The target is a fascin-like domain-containing protein from Romboutsia, possibly just one domain of it.

Target sequence: MFIECDNKGAYMNRNRKMMMDETLPKTPVFPDTTQIMDEKIDSLVVQIKSLYNNKYVEIGLDEFFYAITENPMTAKIFSLIILEDNNVMIRLHGARFLRVDQNGNLTVDLFNQGAAIFKLQEVDESSYAILAPNGSFIGVRDSDSRLVANQSNPNSSTVFKFRKVYHY

Starting binder: MKVSKEEFKKIEEKLLELAKAYYIEGKTLSEEEKKEFKELLKIYSDNYDYYYLGKNGKKYDPTADKKMNLFAIVAIQLSQ

All structures and binding effects below come from computation, and none has been measured.

## Variant 1: M68→F

M68, in the binder's third helix, lies against the target's R91, A95 and F97. Where M68→F is made, the binder's predicted affinity climbs, and this becomes the template.

F68 keeps those partners and also reaches the target's F111, although binder I76 loses touch with F111 and Q113. A rigid aromatic ring probably fills the space by F97 and F111 better than a flexible methionine does.

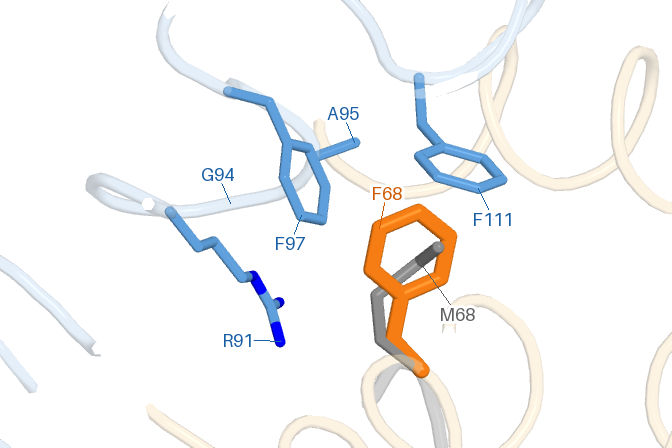
M68→F near target R91, A95, F97 and F111, with the old side chain in gray, the new one in orange and target residues in blue. Throughout, dashed lines are the polar contacts of just the one model drawn; only those that persist from model to model count as bonds in the text.

## Variant 2: K59→E/D65→H

Binder K59 sits in a loop with no lasting target contact. D65, in helix 3, forms a salt bridge and a backbone hydrogen bond with the target's R91. The K59→E/D65→H variant's predicted affinity rises above the template's, so both substitutions carry forward.

H65 gives up the salt bridge but keeps the backbone bond, rests against R91 and hydrogen-bonds to target S79. E59 makes no lasting contact here. That points toward histidine as the useful change, though this pair alone cannot establish it.

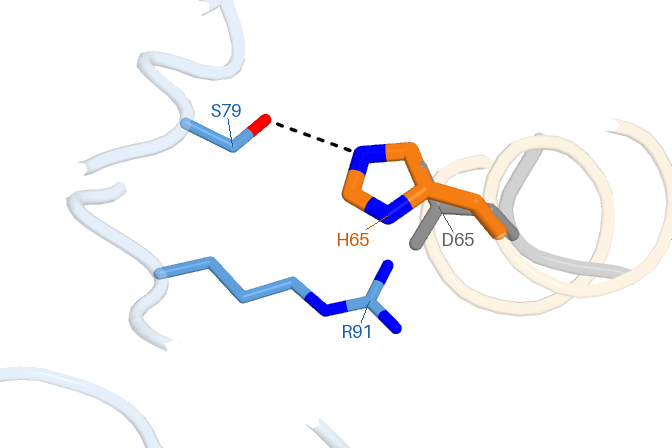
D65→H beside the target's S79 and R91.

## Variant 3: D49→I

D49, in binder helix 2, hydrogen-bonds to the backbone of target A95 and forms a salt bridge with R96. D49→I versus the template: much weaker predicted binding, and the template stays.

I49 finds no stable partner. A hydrocarbon side chain can neither accept a hydrogen bond nor balance arginine's charge, so the aspartate appears to be a polar anchor.

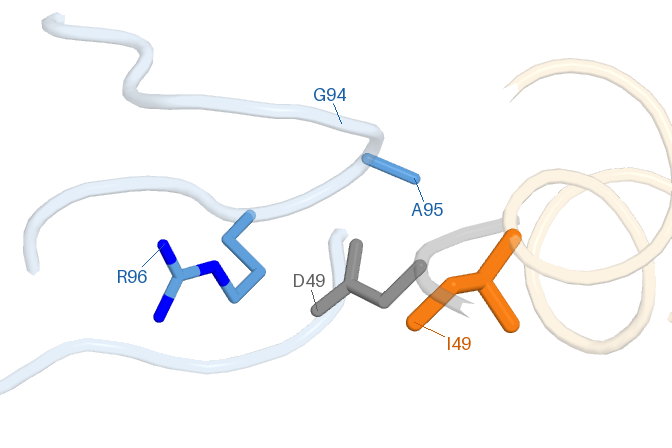
D49→I next to the target's G94, A95 and R96.

## Variant 4: I24→M/F68→L/A72→V/A75→I

In binder helix 1, I24 touches target I36. In helix 3, F68 meets target R91, A95, F97 and F111, A72 meets M89, F97 and F111, and A75 meets F111. Where these substitutions are made together, modelled affinity drops sharply, and none is kept.

M24, V72 and I75 retain their partners, but L68 loses R91 and F111, and binder H65 loses its backbone bond to R91. Removing the ring may hurt, as may crowding the alanine sites with branched side chains. The effects cannot be separated.

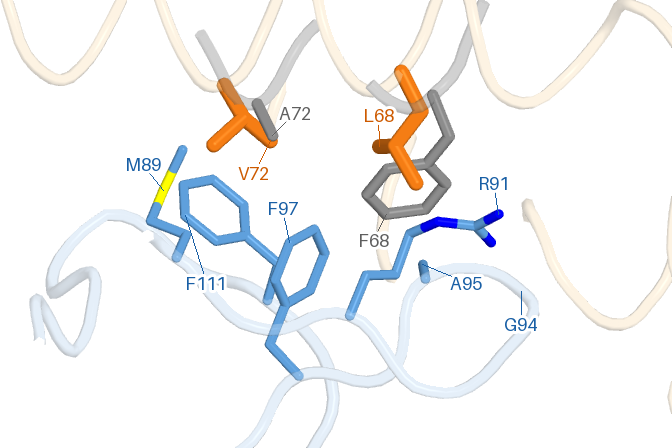
F68→L and A72→V among the target's M89, R91, A95, F97 and F111.

## Variant 5: K38→Q

Binder K38, in helix 2, has no persistent contact with the target. The K38→Q variant's predicted affinity stays about level with the template's, and lysine is retained.

Q38 makes no contact either, so the charge here seems to matter little. A hydrogen bond from binder Y23 to the backbone of target K40 disappears without evident cost.

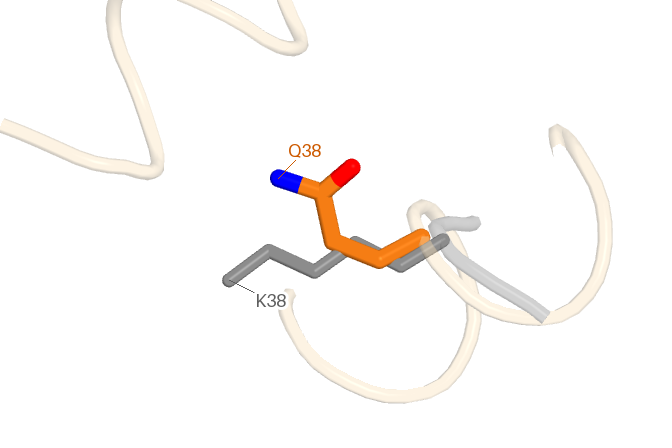
K38→Q, with no target residue near enough to draw.

## Variant 6: K66→P/I76→H

Both sites are in binder helix 3, where K66 forms a salt bridge with target D38 and I76 rests on M89 and I117. K66→P/I76→H versus the template: far weaker in the prediction, so the pair is dropped.

The binder settles differently. P66 touches D38 without pairing with its charge, and H76 trades M89 for L83. Proline can strain a helix, and histidine is rather polar for this greasy patch, so either could be responsible.

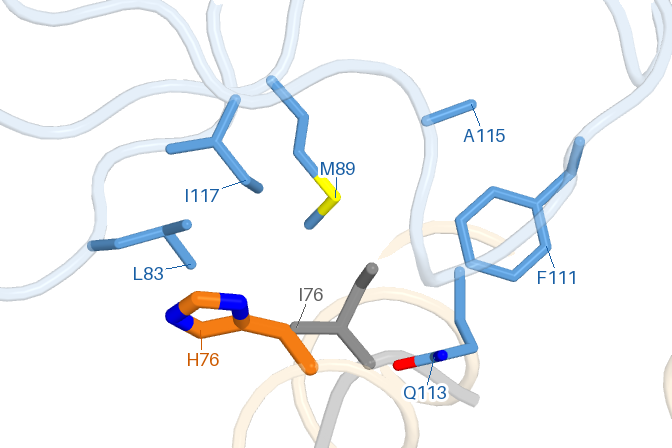
I76→H near the target's L83, M89 and I117.

## Variant 7: L53→H/I76→M

Binder loop residue L53 touches target G94, while I76 touches M89 and I117. Where L53→H/I76→M is made, computed affinity falls, and the template stands.

H53 reaches target H93 as well as G94, and M76 keeps the isoleucine's partners. Elsewhere, binder K42 and D46 lose contact with target N112. The contacts at the substituted sites don't explain the decline.

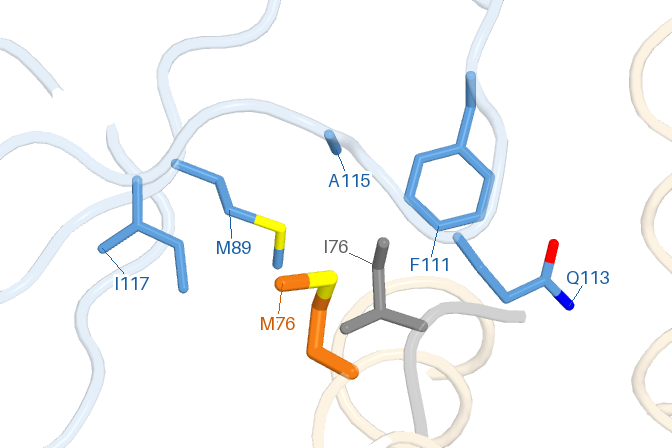
I76→M beside the target's M89 and I117.

## Variant 8: K5→Y/S45→T/K55→P/D61→S

S45, in binder helix 2, touches target N112. K5 in helix 1 and the loop residues K55 and D61 have no regular target partners. This variant's predicted affinity rises above the template's, and it becomes the new template with all four substitutions.

The binder repositions, with T45 now against target L110 and F111. Binder E59 gains a salt bridge to R91 and K38 reaches Q113, while the contacts with N112 go. Threonine's extra methyl plausibly suits the hydrophobic surface. Y5, P55 and S61 stay off the target but could influence the binder's shape, so no single substitution gets the credit.

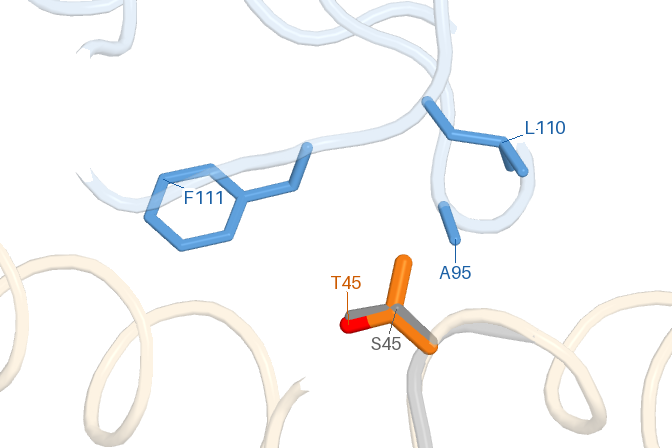
S45→T by the target's A95, L110 and F111, with the old binder laid onto the new pose.

## Variant 9: K67→A

K67, in binder helix 3, leans on target M37. K67→A versus the template: roughly equivalent predicted binding, and K67 stays.

A67 still touches M37, with some adjustment of the binder's placement. The lysine's long chain and charge therefore seem dispensable.

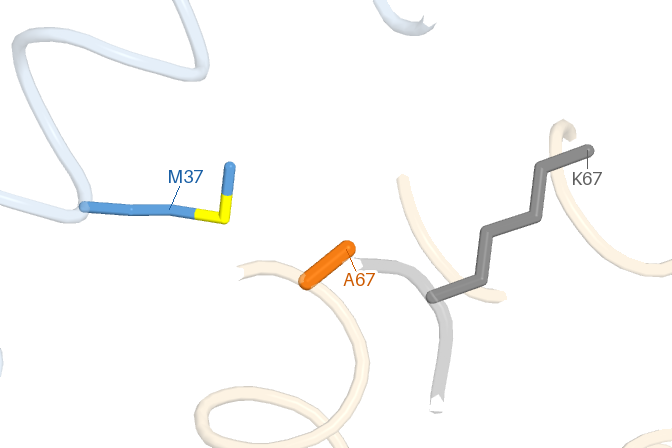
K67→A next to the target's M37.

## Variant 10: H65→D

Binder H65 lies against target R91 and hydrogen-bonds to it through both backbone and side chain. Where H65→D restores the starting residue, predicted affinity slips, so histidine remains.

D65 keeps the backbone bond and forms a salt bridge with R91, but the binder moves and its E59 loses its own bridge to that arginine. The acids may compete for R91, whereas histidine can lie alongside it and leave room for E59. This single substitution supports a real contribution from H65 in variant 2.

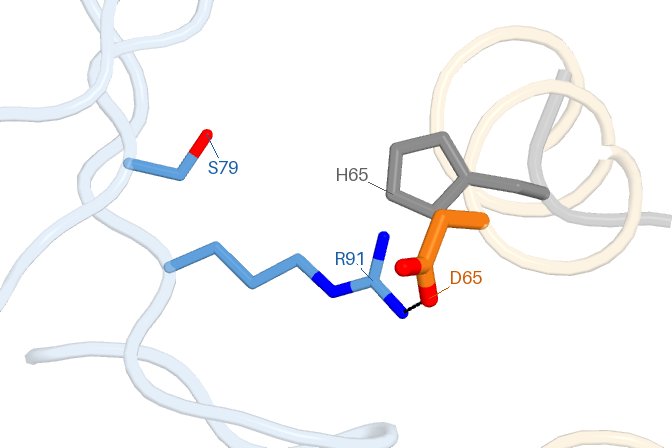
H65→D beside the target's S79 and R91.

## Variant 11: I24→L/Y48→L

Binder I24 touches I36 and K40 in a target helix. Y48, in binder helix 2, covers target G94 and A95 and hydrogen-bonds to R91. The I24→L/Y48→L variant's modelled affinity sinks far below the template's, and it is set aside.

Both leucines keep the nonpolar contacts, but L48 cannot bond to R91. The bridge from binder E59 to R91 also goes, as does T45's contact with target F111. Losing the tyrosine is the likelier cause, since it seems to help organize the groups around R91, but it is not tested alone.

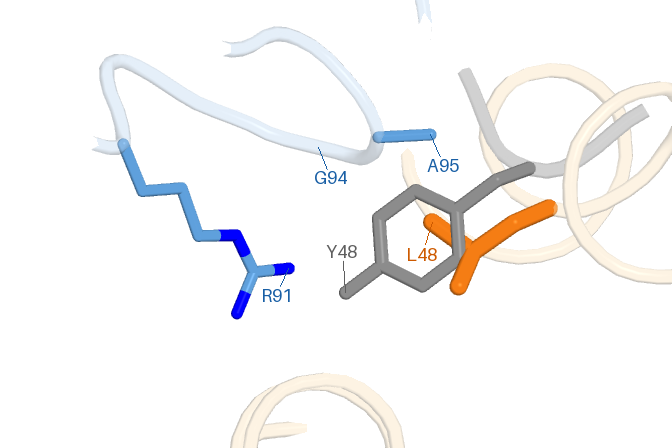
Y48→L near the target's R91, G94 and A95.

## Variant 12: T63→L

T63, early in binder helix 3, only grazes target T34 and M37. T63→L versus the template: about equal in predicted affinity, so threonine is kept.

L63 makes fuller contact with T34, and binder K20 gains a hydrogen bond to target T33, while K66 loses some contact with D38. Extra hydrophobic bulk at this edge apparently buys little.

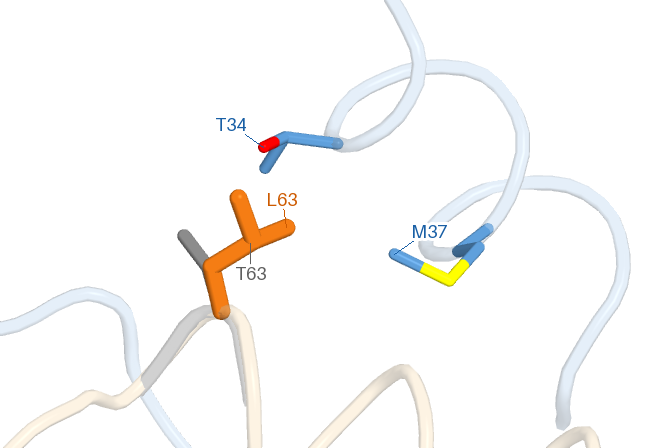
T63→L beside the target's T34 and M37.

## Variant 13: Y5→A/I24→A/A75→P/I76→V

Binder Y5 has no stable target partner. I24 touches target I36 and K40, A75 touches F111, and I76 touches M89 and A115. Where all four substitutions are made, predicted affinity plunges, and the template is unchanged.

The model cannot place this binder with confidence, so there are no new contacts to interpret. Proline at 75 probably disrupts helix 3, and the smaller residues at 24 and 76 remove hydrophobic surface, but their shares are unknown.

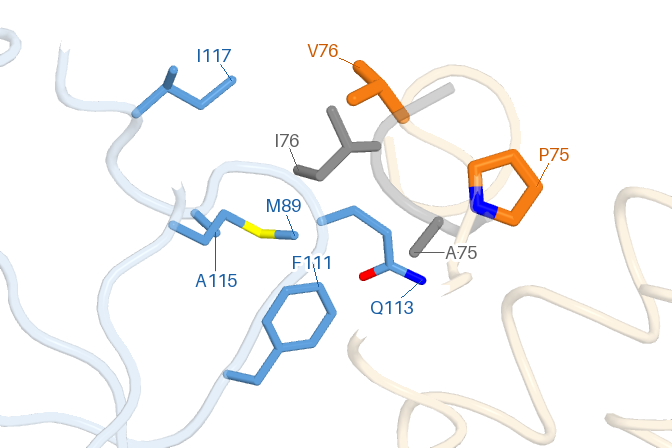
A75→P and I76→V near target M89, F111 and A115, with the variant laid onto the earlier design's pose.

## Variant 14: E59→Y/L70→E

Binder E59 forms a salt bridge with target R91 and hydrogen-bonds to the backbone of G94. L70, in helix 3, sits against target M37 and I41. The E59→Y/L70→E variant's computed affinity ends up far below the template's, and neither substitution is adopted.

The binder shifts, and Y59 merely brushes the target around M18 and M19. E70 still faces M37 and I41, putting a charge on a hydrophobic surface close to the like-charged target D38. Both the lost polar bonds and the misplaced acid are plausible penalties.

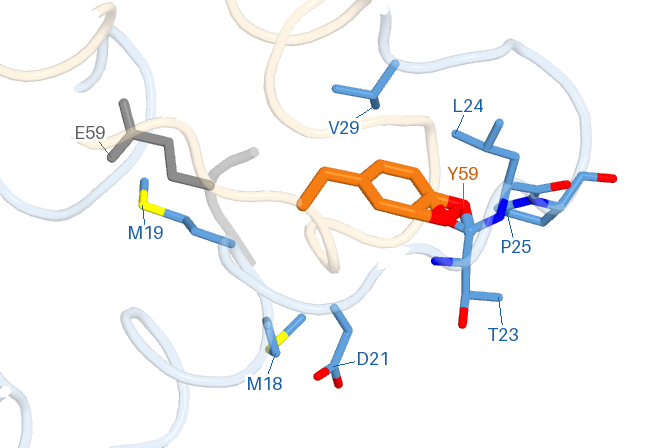
E59→Y near target M18, M19 and D21, with the old binder laid onto the new pose.

## Variant 15: K2→R/V3→A

K2 and V3, at the binder's N-terminus, make no consistent target contact. K2→R/V3→A versus the template: essentially the same predicted affinity, and the template is retained.

R2 and A3 do not engage the target either, which fits a tail that contributes little.

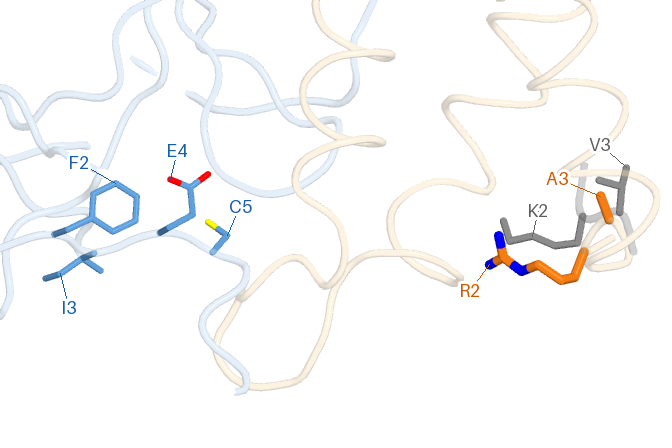
K2→R and V3→A, with the target's F2, I3, E4 and C5.

## Variant 16: K67→I/L70→F/A72→Q/I73→V

All four sites lie in binder helix 3. K67 touches target M37, L70 touches M37 and I41, A72 touches M89 and F111, and I73 touches I41, I81 and L83. Where these substitutions are combined, modelled affinity falls steeply, and all are discarded.

I67 and F70 keep their partners. Q72 adds target F97, V73 loses I81 and L83, and in the altered pose binder F68 no longer reaches F111. A long polar residue at 72 may wedge the helix away while valine underfills its site, though neither is tested separately.

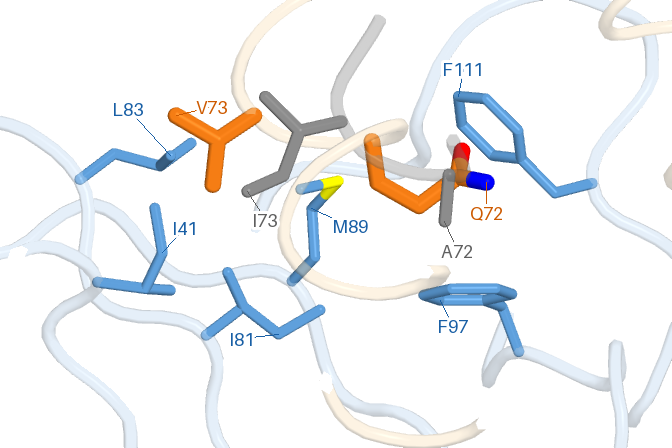
A72→Q and I73→V among the target's I41, I81, L83, M89, F97 and F111.

## Variant 17: D49→Q/K58→S

Binder D49 bonds to target R96 and the backbone of A95, while loop residue K58 just skims target Y11. The D49→Q/K58→S variant's predicted affinity sinks far below the template's, so it is not kept.

Q49 has no lasting contact, and S58 only brushes target H93. The binder moves, and its Y48 loses the hydrogen bond to R91. K58→S may contribute, but together with D49→I this suggests that position 49 needs a short acidic side chain, and that polarity alone is not enough.

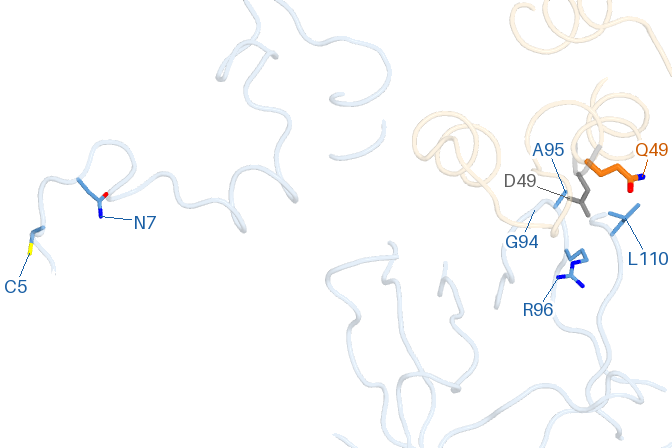
D49→Q next to the target's G94, A95 and R96.

## What the target wants

The best design is variant 8, which carries K5→Y/S45→T/K55→P/K59→E/D61→S/D65→H/M68→F relative to the start. It is predicted to bind far better than the starting binder, with a confidently modelled interface.

Final binder: MKVSYEEFKKIEEKLLELAKAYYIEGKTLSEEEKKEFKELLKIYTDNYDYYYLGPNGKEYSPTAHKKFNLFAIVAIQLSQ

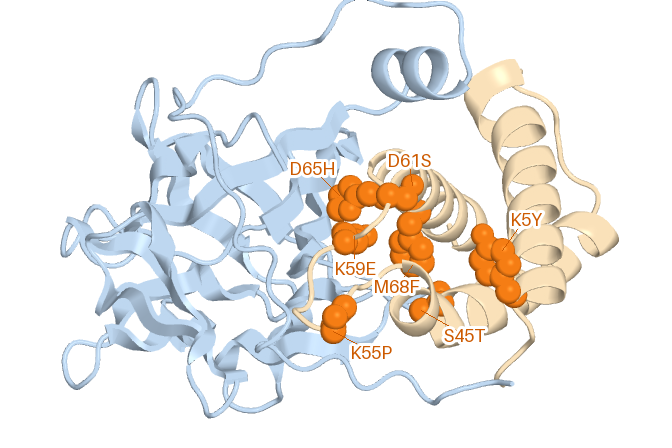
The final complex, with the target in pale blue, the binder in pale orange and side chains that differ from the start as orange spheres.

The predictions favor a hydrophobic face on binder helix 3, with an aromatic residue at 68 against target F97 and F111. The best design keeps small alanines at 72 and 75, and aliphatic residues at 70, 73 and 76 over target M37, I41, I81, L83 and M89. Binder I24 and T45 extend the nonpolar contact to target I36 and L110. Apart from F68, these preferences rest on combined substitutions and are less certain.

The predictions also favor specific polar partners for the target's arginines. Binder D49 pairs with R96 and the A95 backbone, while Y48, E59, H65 and N69 surround R91. D49 and H65 have the clearest support, because each is tested alone.

The changes to avoid, as modelled, are removing the acid at 49 and putting an acid at 65 while E59 is present. Proline in helix 3, polar or charged groups on its hydrophobic face, a larger residue at 72 and loss of Y48 all appear only in variants with much weaker predicted binding. Binder positions 2, 3, 38, 63 and 67 tolerate the substitutions tried but gain nothing from them.